Biochemist: The target is single-stranded DNA-binding protein from Flavobacteriaceae: MGNTPEITNLESSKKVARLSLATNDHYRNQKGESVQDTQWHSLVAWNKQAELIENYVPKGKEIAIEGKLISRSYEDKEGNKRYVTEILVSEILLLGSKD

The starting minibinder is: GPPLFLPPDSEDGRVFIFTERIPLPVVLHDGTIYFRARGRIHRFPLRSRSRSPRDRLREVYRQAQEIAASLRLDQ

Predicted starting complex, target first:
């Protein structure tokens, strides 16, 4: 797993967890060279899934995630509109028990 | 209406992220597993129906491991 999850408690007992996970594409190109292409995915989890992440998913925990792609926009500090694609988590499977 | 990030006729559009063994995100849509690797889109039907969302995640994980191995993506 990538970064340490960020947990935010909101009004009305709402909870959100945000975390980043990396995936790595490893292959040989046409020259026979090994290539690694790393991509980072932004995940957002709410309420029960956020609590599960808070309690059972520390930095480095192996997990599998199911979710939906969502798009949102925001204005950066320079006034430019930015678009982000995030994954709204719906299911979490804890993997990789110790030993 | 439906959320903007979910196509109206594509309730099954799901993204799967695994922190080990599988180098790429996997999308399940309408019973088919998709992923893009090396500029190509690969398609495989999901082999079994799941009884629950958690069982579905398990099955996608299992099948994705087999696909990654068969395409040498985990090497």
């Amino acid at each position: 797993m990538g970064n340490t999850p960020e947990i935010t408690n909101l009004e009305s007992s709402k909870k959100v967890a945000r975390l980043s996970l990396a995936t790595n594409d490893h292959y040989r190109n046409q020259k026979g060279e090994s290539v690694q292409d790393t991509q980072w995915h932004s995940l957002v989890a709410w309420n029960k899934q956020a609590e599960l992440i808070e309690n059972y998913v520390p930095k480095g925990k192996e997990i599998a995630i199911e979710g939906k792609l969502i798009s949102r926009s925001y204005e950066d500090k320079e006034g430019n509109k930015r678009y982000v694609t995030e994954i709204l988590v719906s299911e979490i499977l804890l993997l990789g028990s110790k030993d | 209406g439906p959320p903007l990030f979910l196509p109206p006729d594509s309730e099954d559009g799901r993204v799967f992220i695994f922190t080990e063994r599988i180098p790429l995100p996997v999308v399940l849509h309408d019973g088919t597993i998709y992923f893009r690797a090396r500029g190509r889109i690969h398609r495989f039907p999901l082999r079994s129906r799941s009884r629950s969302p958690r069982d579905r995640l398990r099955e996608v994980y299992r099948q994705a491991q087999e696909i990654a191995a068969s395409l040498r993506l985990d090497q």

Structural biologist: Every structure and binding effect we discuss is predicted rather than measured.

Biochemist: Round one is L24I+P53V. Binder L24 touches target D25, and binder P53 touches target E91. Would you expect this to help engagement?

Structural biologist: No, it should hinder it. V53 keeps its contact, but I24 only grazes target T23, and binder R54 loses a hydrogen bond to the target backbone. Either mutation could be responsible.

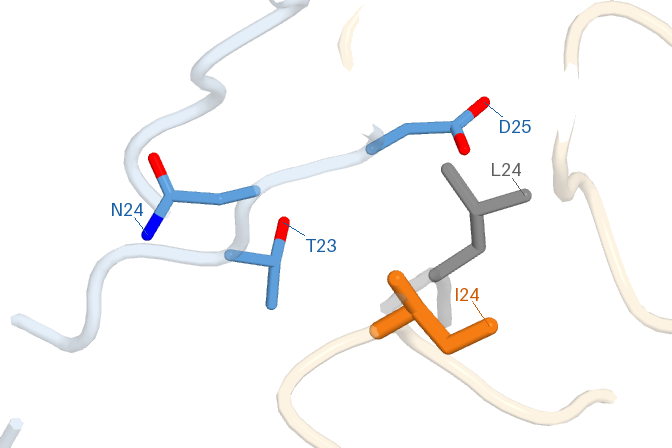
L24I beside target T23, N24 and D25, with the old side chain gray, the new one orange and target residues blue. Only one of the repeated predictions is pictured each time, with dashes for its possible hydrogen bonds; a bond that most other predictions lack is treated as absent in the text.

Biochemist: In the binder's helix, L57 nestles against target A64, E66, E91, I92 and L93, while R58 meets target L93. Does L57M+R58P gain affinity?

Structural biologist: No, predicted affinity falls sharply, and no reliable binding position emerges. Proline probably disrupts the helix, though methionine may contribute.

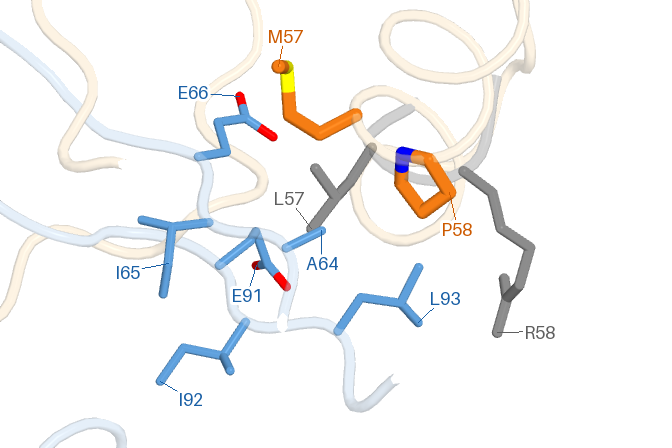
L57M+R58P laid onto the earlier pose, near target A64, E66 and L93.

Biochemist: On the binder's first strand, G13 grazes target G67 and K68, while I17 contacts target L21, H41 and I87. Would G13N+I17V lose grip?

Structural biologist: No, its predicted grip stays about the same. V17 retains target L21 and a backbone hydrogen bond to target I65, which may suffice.

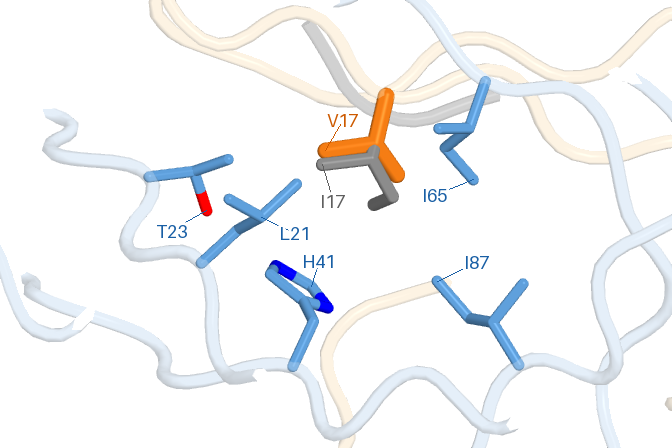
I17V with target L21, H41, I65 and I87.

Biochemist: Binder F18 rests on target A64, and binder R56 forms a salt bridge with target E66. Would F18V+R56I loosen the hold?

Structural biologist: Yes, the modelled hold loosens, with placement uncertain. Losing aromatic surface or the charge pairing could explain it.

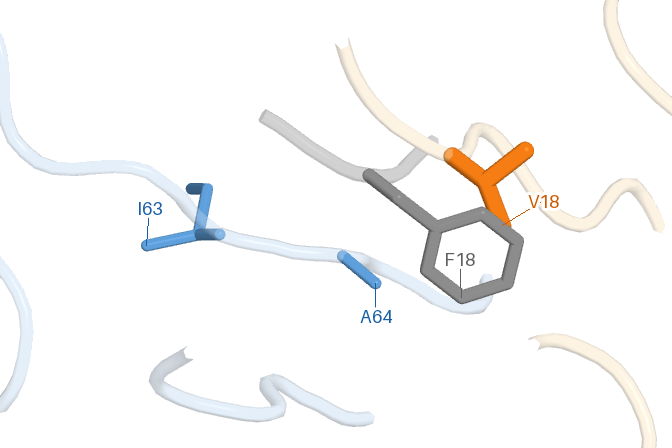
F18V beside target I63 and A64.

Biochemist: Binder P23 shares a backbone hydrogen bond with target N24, and binder L57 covers the patch around target I92. Should P23A+L57A help engagement?

Structural biologist: No, it should hinder it. The new contacts are unresolved, but alanine plausibly leaves leucine's space unfilled.

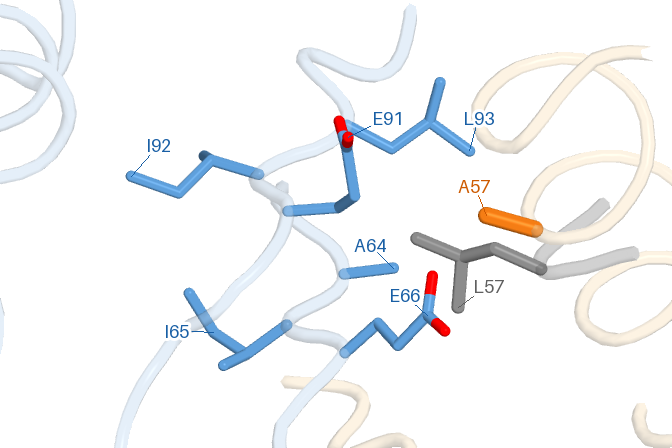
L57A among target A64, E66, I92 and L93.

Biochemist: Binder V15 touches target L69 and pairs backbones with target G67; binder P53 meets target E91. Does V15N+P53E improve affinity?

Structural biologist: No, computed affinity drops, without a dependable pose. Asparagine may suit that greasy contact poorly, and glutamate may repel target E91.

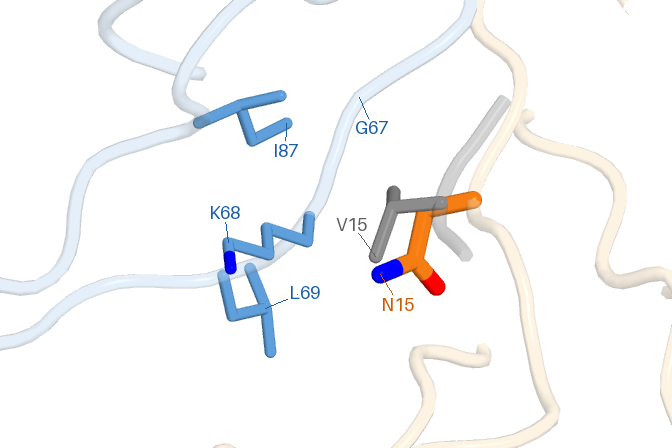
V15N near target G67, L69 and I87.

Biochemist: Would I17V+L57Y lose grip, given the original contacts around target L21 and I92, respectively?

Structural biologist: Yes, predicted grip loosens greatly, and the arrangement is unclear. Since I17V is tolerated alongside G13N, bulky tyrosine is the likelier culprit.

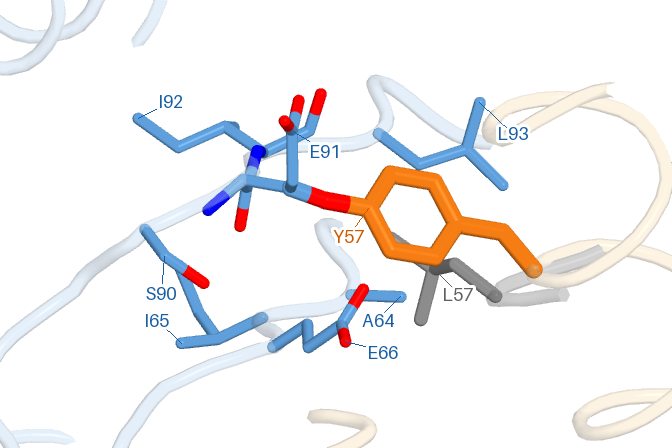
L57Y among target A64, E66, I92 and L93.

Biochemist: Binder R14 and F16 both touch target E66, the arginine through a salt bridge. Would R14D+F16L weaken the hold?

Structural biologist: Yes, it is predicted to weaken. There is no trustworthy geometry, but aspartate could turn attraction to target E66 into repulsion.

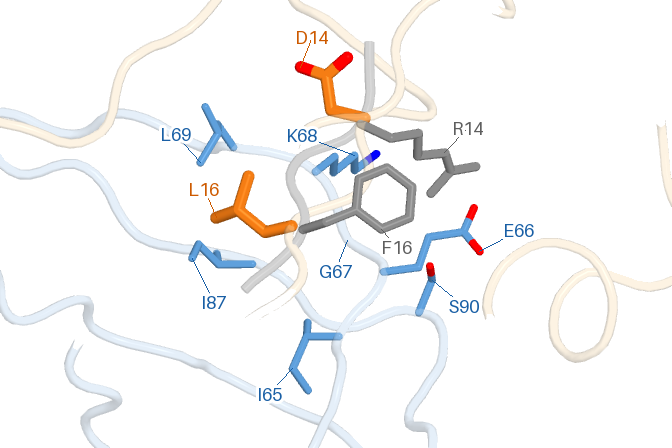
R14D+F16L beside target I65, E66 and G67.

Biochemist: R14D+L57W changes that same salt bridge and the helix's contact around target I92. Would you expect better engagement?

Structural biologist: No, it should be far worse, with no settled pose. Charge repulsion and an oversized tryptophan may both contribute.

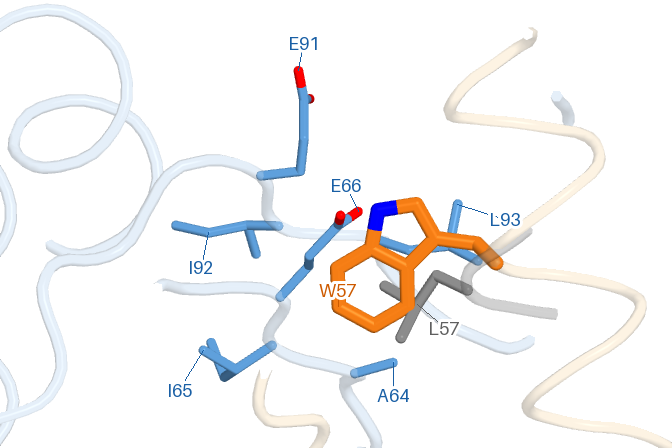
L57W with target A64, E66, I92 and L93.

Biochemist: The starting design is still the running best. Its loop residue P3 has no steady contact, and its second-strand P23 meets target N24. Does P3A+P23N gain affinity?

Structural biologist: Yes, predicted affinity improves, making this the running best. N23 hydrogen-bonds to target A22 and N24 and touches T23, while binder A3 merely brushes target Q39. Asparagine can donate hydrogen bonds where proline cannot, a plausible but unisolated cause.

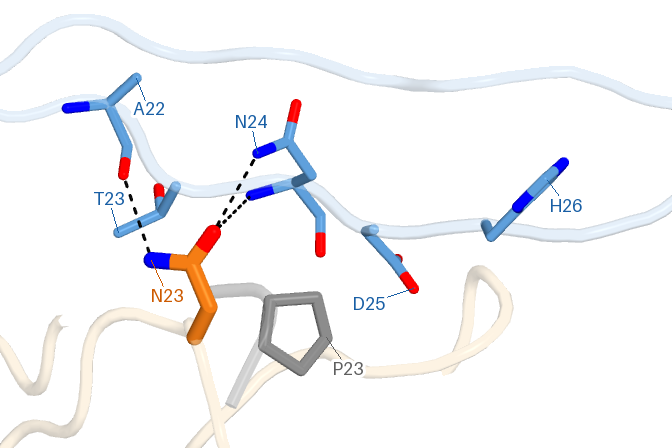
P23N beside target A22, T23 and N24.

Biochemist: In that design, V15 touches target L69 and R58 touches target L93. Would V15I+R58L lose grip?

Structural biologist: No, modelled grip is about unchanged, so neither is kept. I15 contacts target I87 instead, keeping its backbone bond, and binder L58 still meets target L93. Charge at binder position 58 seems dispensable.

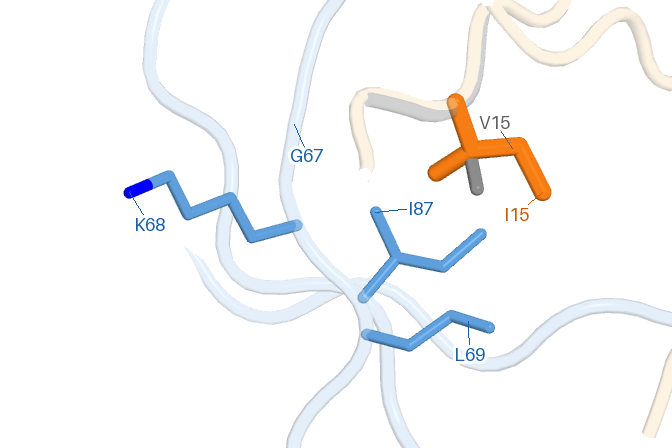
V15I near target G67, L69 and I87.

Biochemist: Binder R14 pairs with target E66, and binder P25 lies against target T23 and H41. Would R14K+P25F loosen the hold?

Structural biologist: No, the predicted hold tightens greatly, giving a new running best. K14 preserves the salt bridge, F25 lies against target H41, and binder G13 gains a backbone bond with target L69. An aromatic ring may cover histidine better, though the mutations aren't separated.

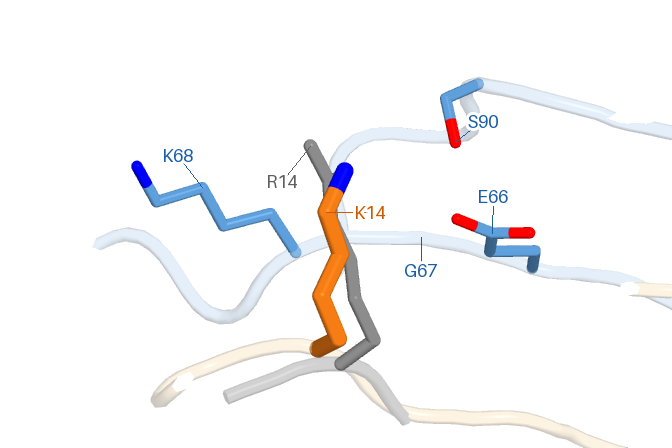
R14K beside target E66, G67 and K68.

Biochemist: Binder F16 touches target E66, and binder F25 now covers target H41. Should F16N+F25D help engagement?

Structural biologist: No, it should hinder it severely, and the binder cannot be placed reliably. Exchanging both rings for small polar groups probably sacrifices buried surface.

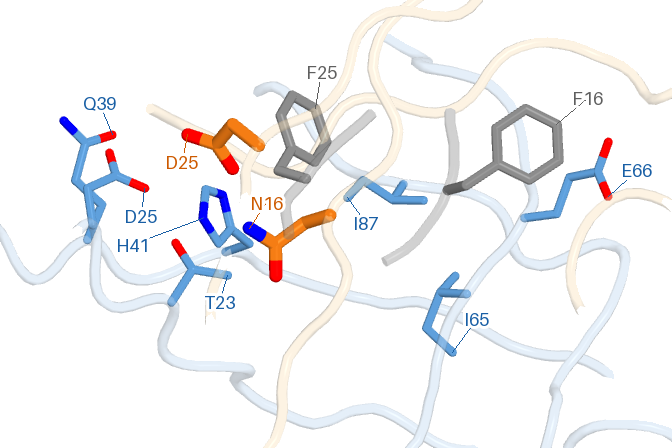
F16N+F25D with target T23, H41, E66 and I87.

Biochemist: Binder F18 contacts target A64, while R36, on the binder's third strand, skims target D25. Does F18H+R36M raise affinity?

Structural biologist: No, computed affinity drops steeply. The binder shifts: H18 touches target L21 and pairs backbones with target I63, while M36 has no steady contact. Binder K14 loses its salt bridge and backbone bonds rearrange, but the contacts alone don't explain the drop.

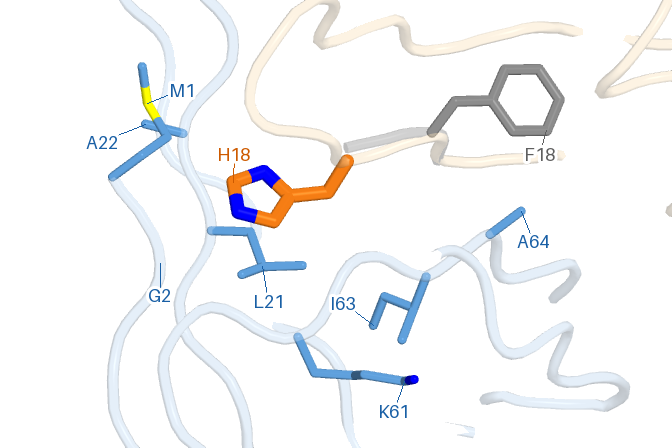
F18H near target L21, I63 and A64.

Biochemist: K14V+F18Q replaces the lysine paired with target E66 and the ring on target A64. Would it lose grip?

Structural biologist: No, predicted grip tightens, and this becomes the running best. The binder's first strand slips by one residue. V14 pairs backbones with target G67 and contacts target L69 and I87, Q18 pairs with target I63, and binder F16 reaches target L21. The previous round shifts similarly, so valine may suit this hydrophobic site better than lysine, although other residues differ too.

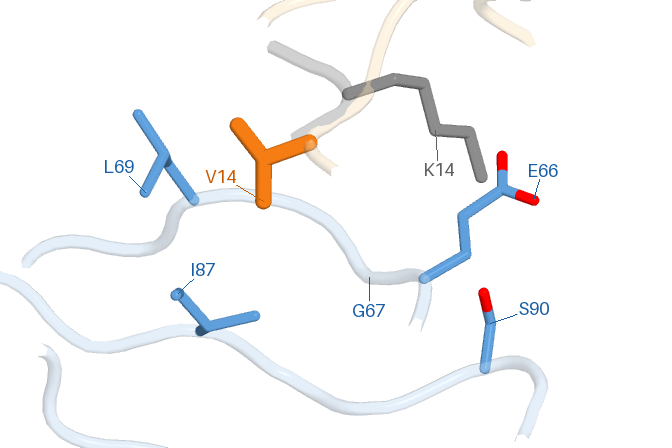
K14V with target E66, G67, L69 and I87.

Biochemist: Binder L28 lightly touches target E66, and binder R36 skims target D25 and D37. Would L28Y+R36H loosen the hold?

Structural biologist: Yes, the modelled hold loosens greatly, even though Y28 gains a hydrogen bond to target E66. H36 still brushes target D25. Losing positive charge near acidic residues might matter, but the contacts give no clear explanation.

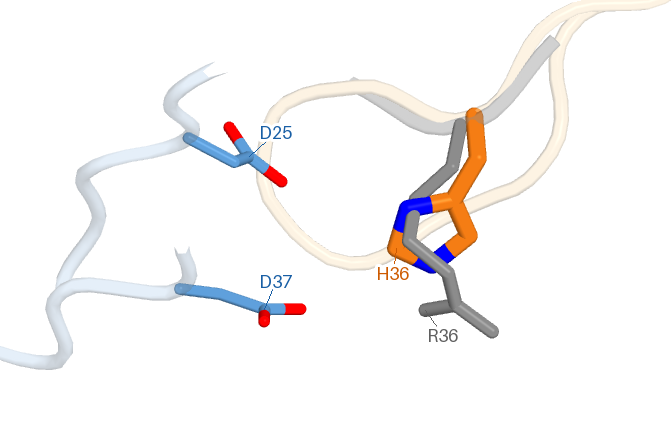
R36H beside target D25 and D37.

Biochemist: Which design is best overall?

Structural biologist: The one carrying P3A+R14V+F18Q+P23N+P25F, predicted to bind far better than the start, with a confidently modelled interface: GPALFLPPDSEDGVVFIQTERINLFVVLHDGTIYFRARGRIHRFPLRSRSRSPRDRLREVYRQAQEIAASLRLDQ

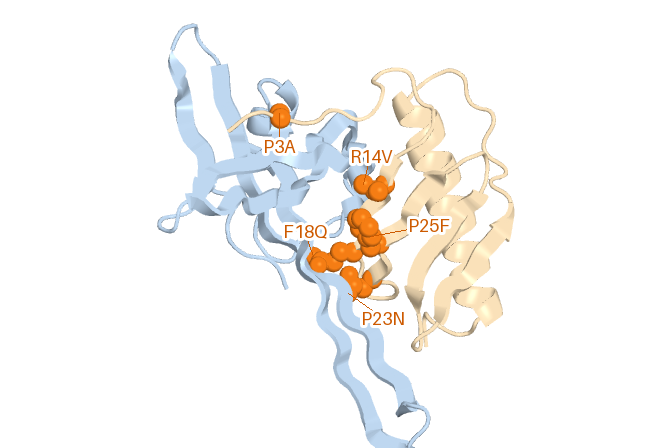
The final complex, with the target pale blue, the binder pale orange and side chains that differ from the start as orange spheres.

Biochemist: What does this target want from a binder?

Structural biologist: The predictions favor a strand whose backbone pairs with target G67, I65 and I63, here through binder V14, F16 and Q18. Hydrophobic side chains accompany it: binder V14 against target L69 and I87, and the rings of binder F16 and F25 around target H41. At binder position 23, they favor a hydrogen-bonding side chain that reaches the target backbone.

On the binder's helix, they favor keeping leucine at 57, with R56 paired to target E66 and Y61 against target L93 and L95. They disfavor proline within that helix, resizing L57, small polar replacements for the aromatic contacts, and acidic residues facing target E66 or E91. Because the mutations come in pairs, each single-position preference remains an inference.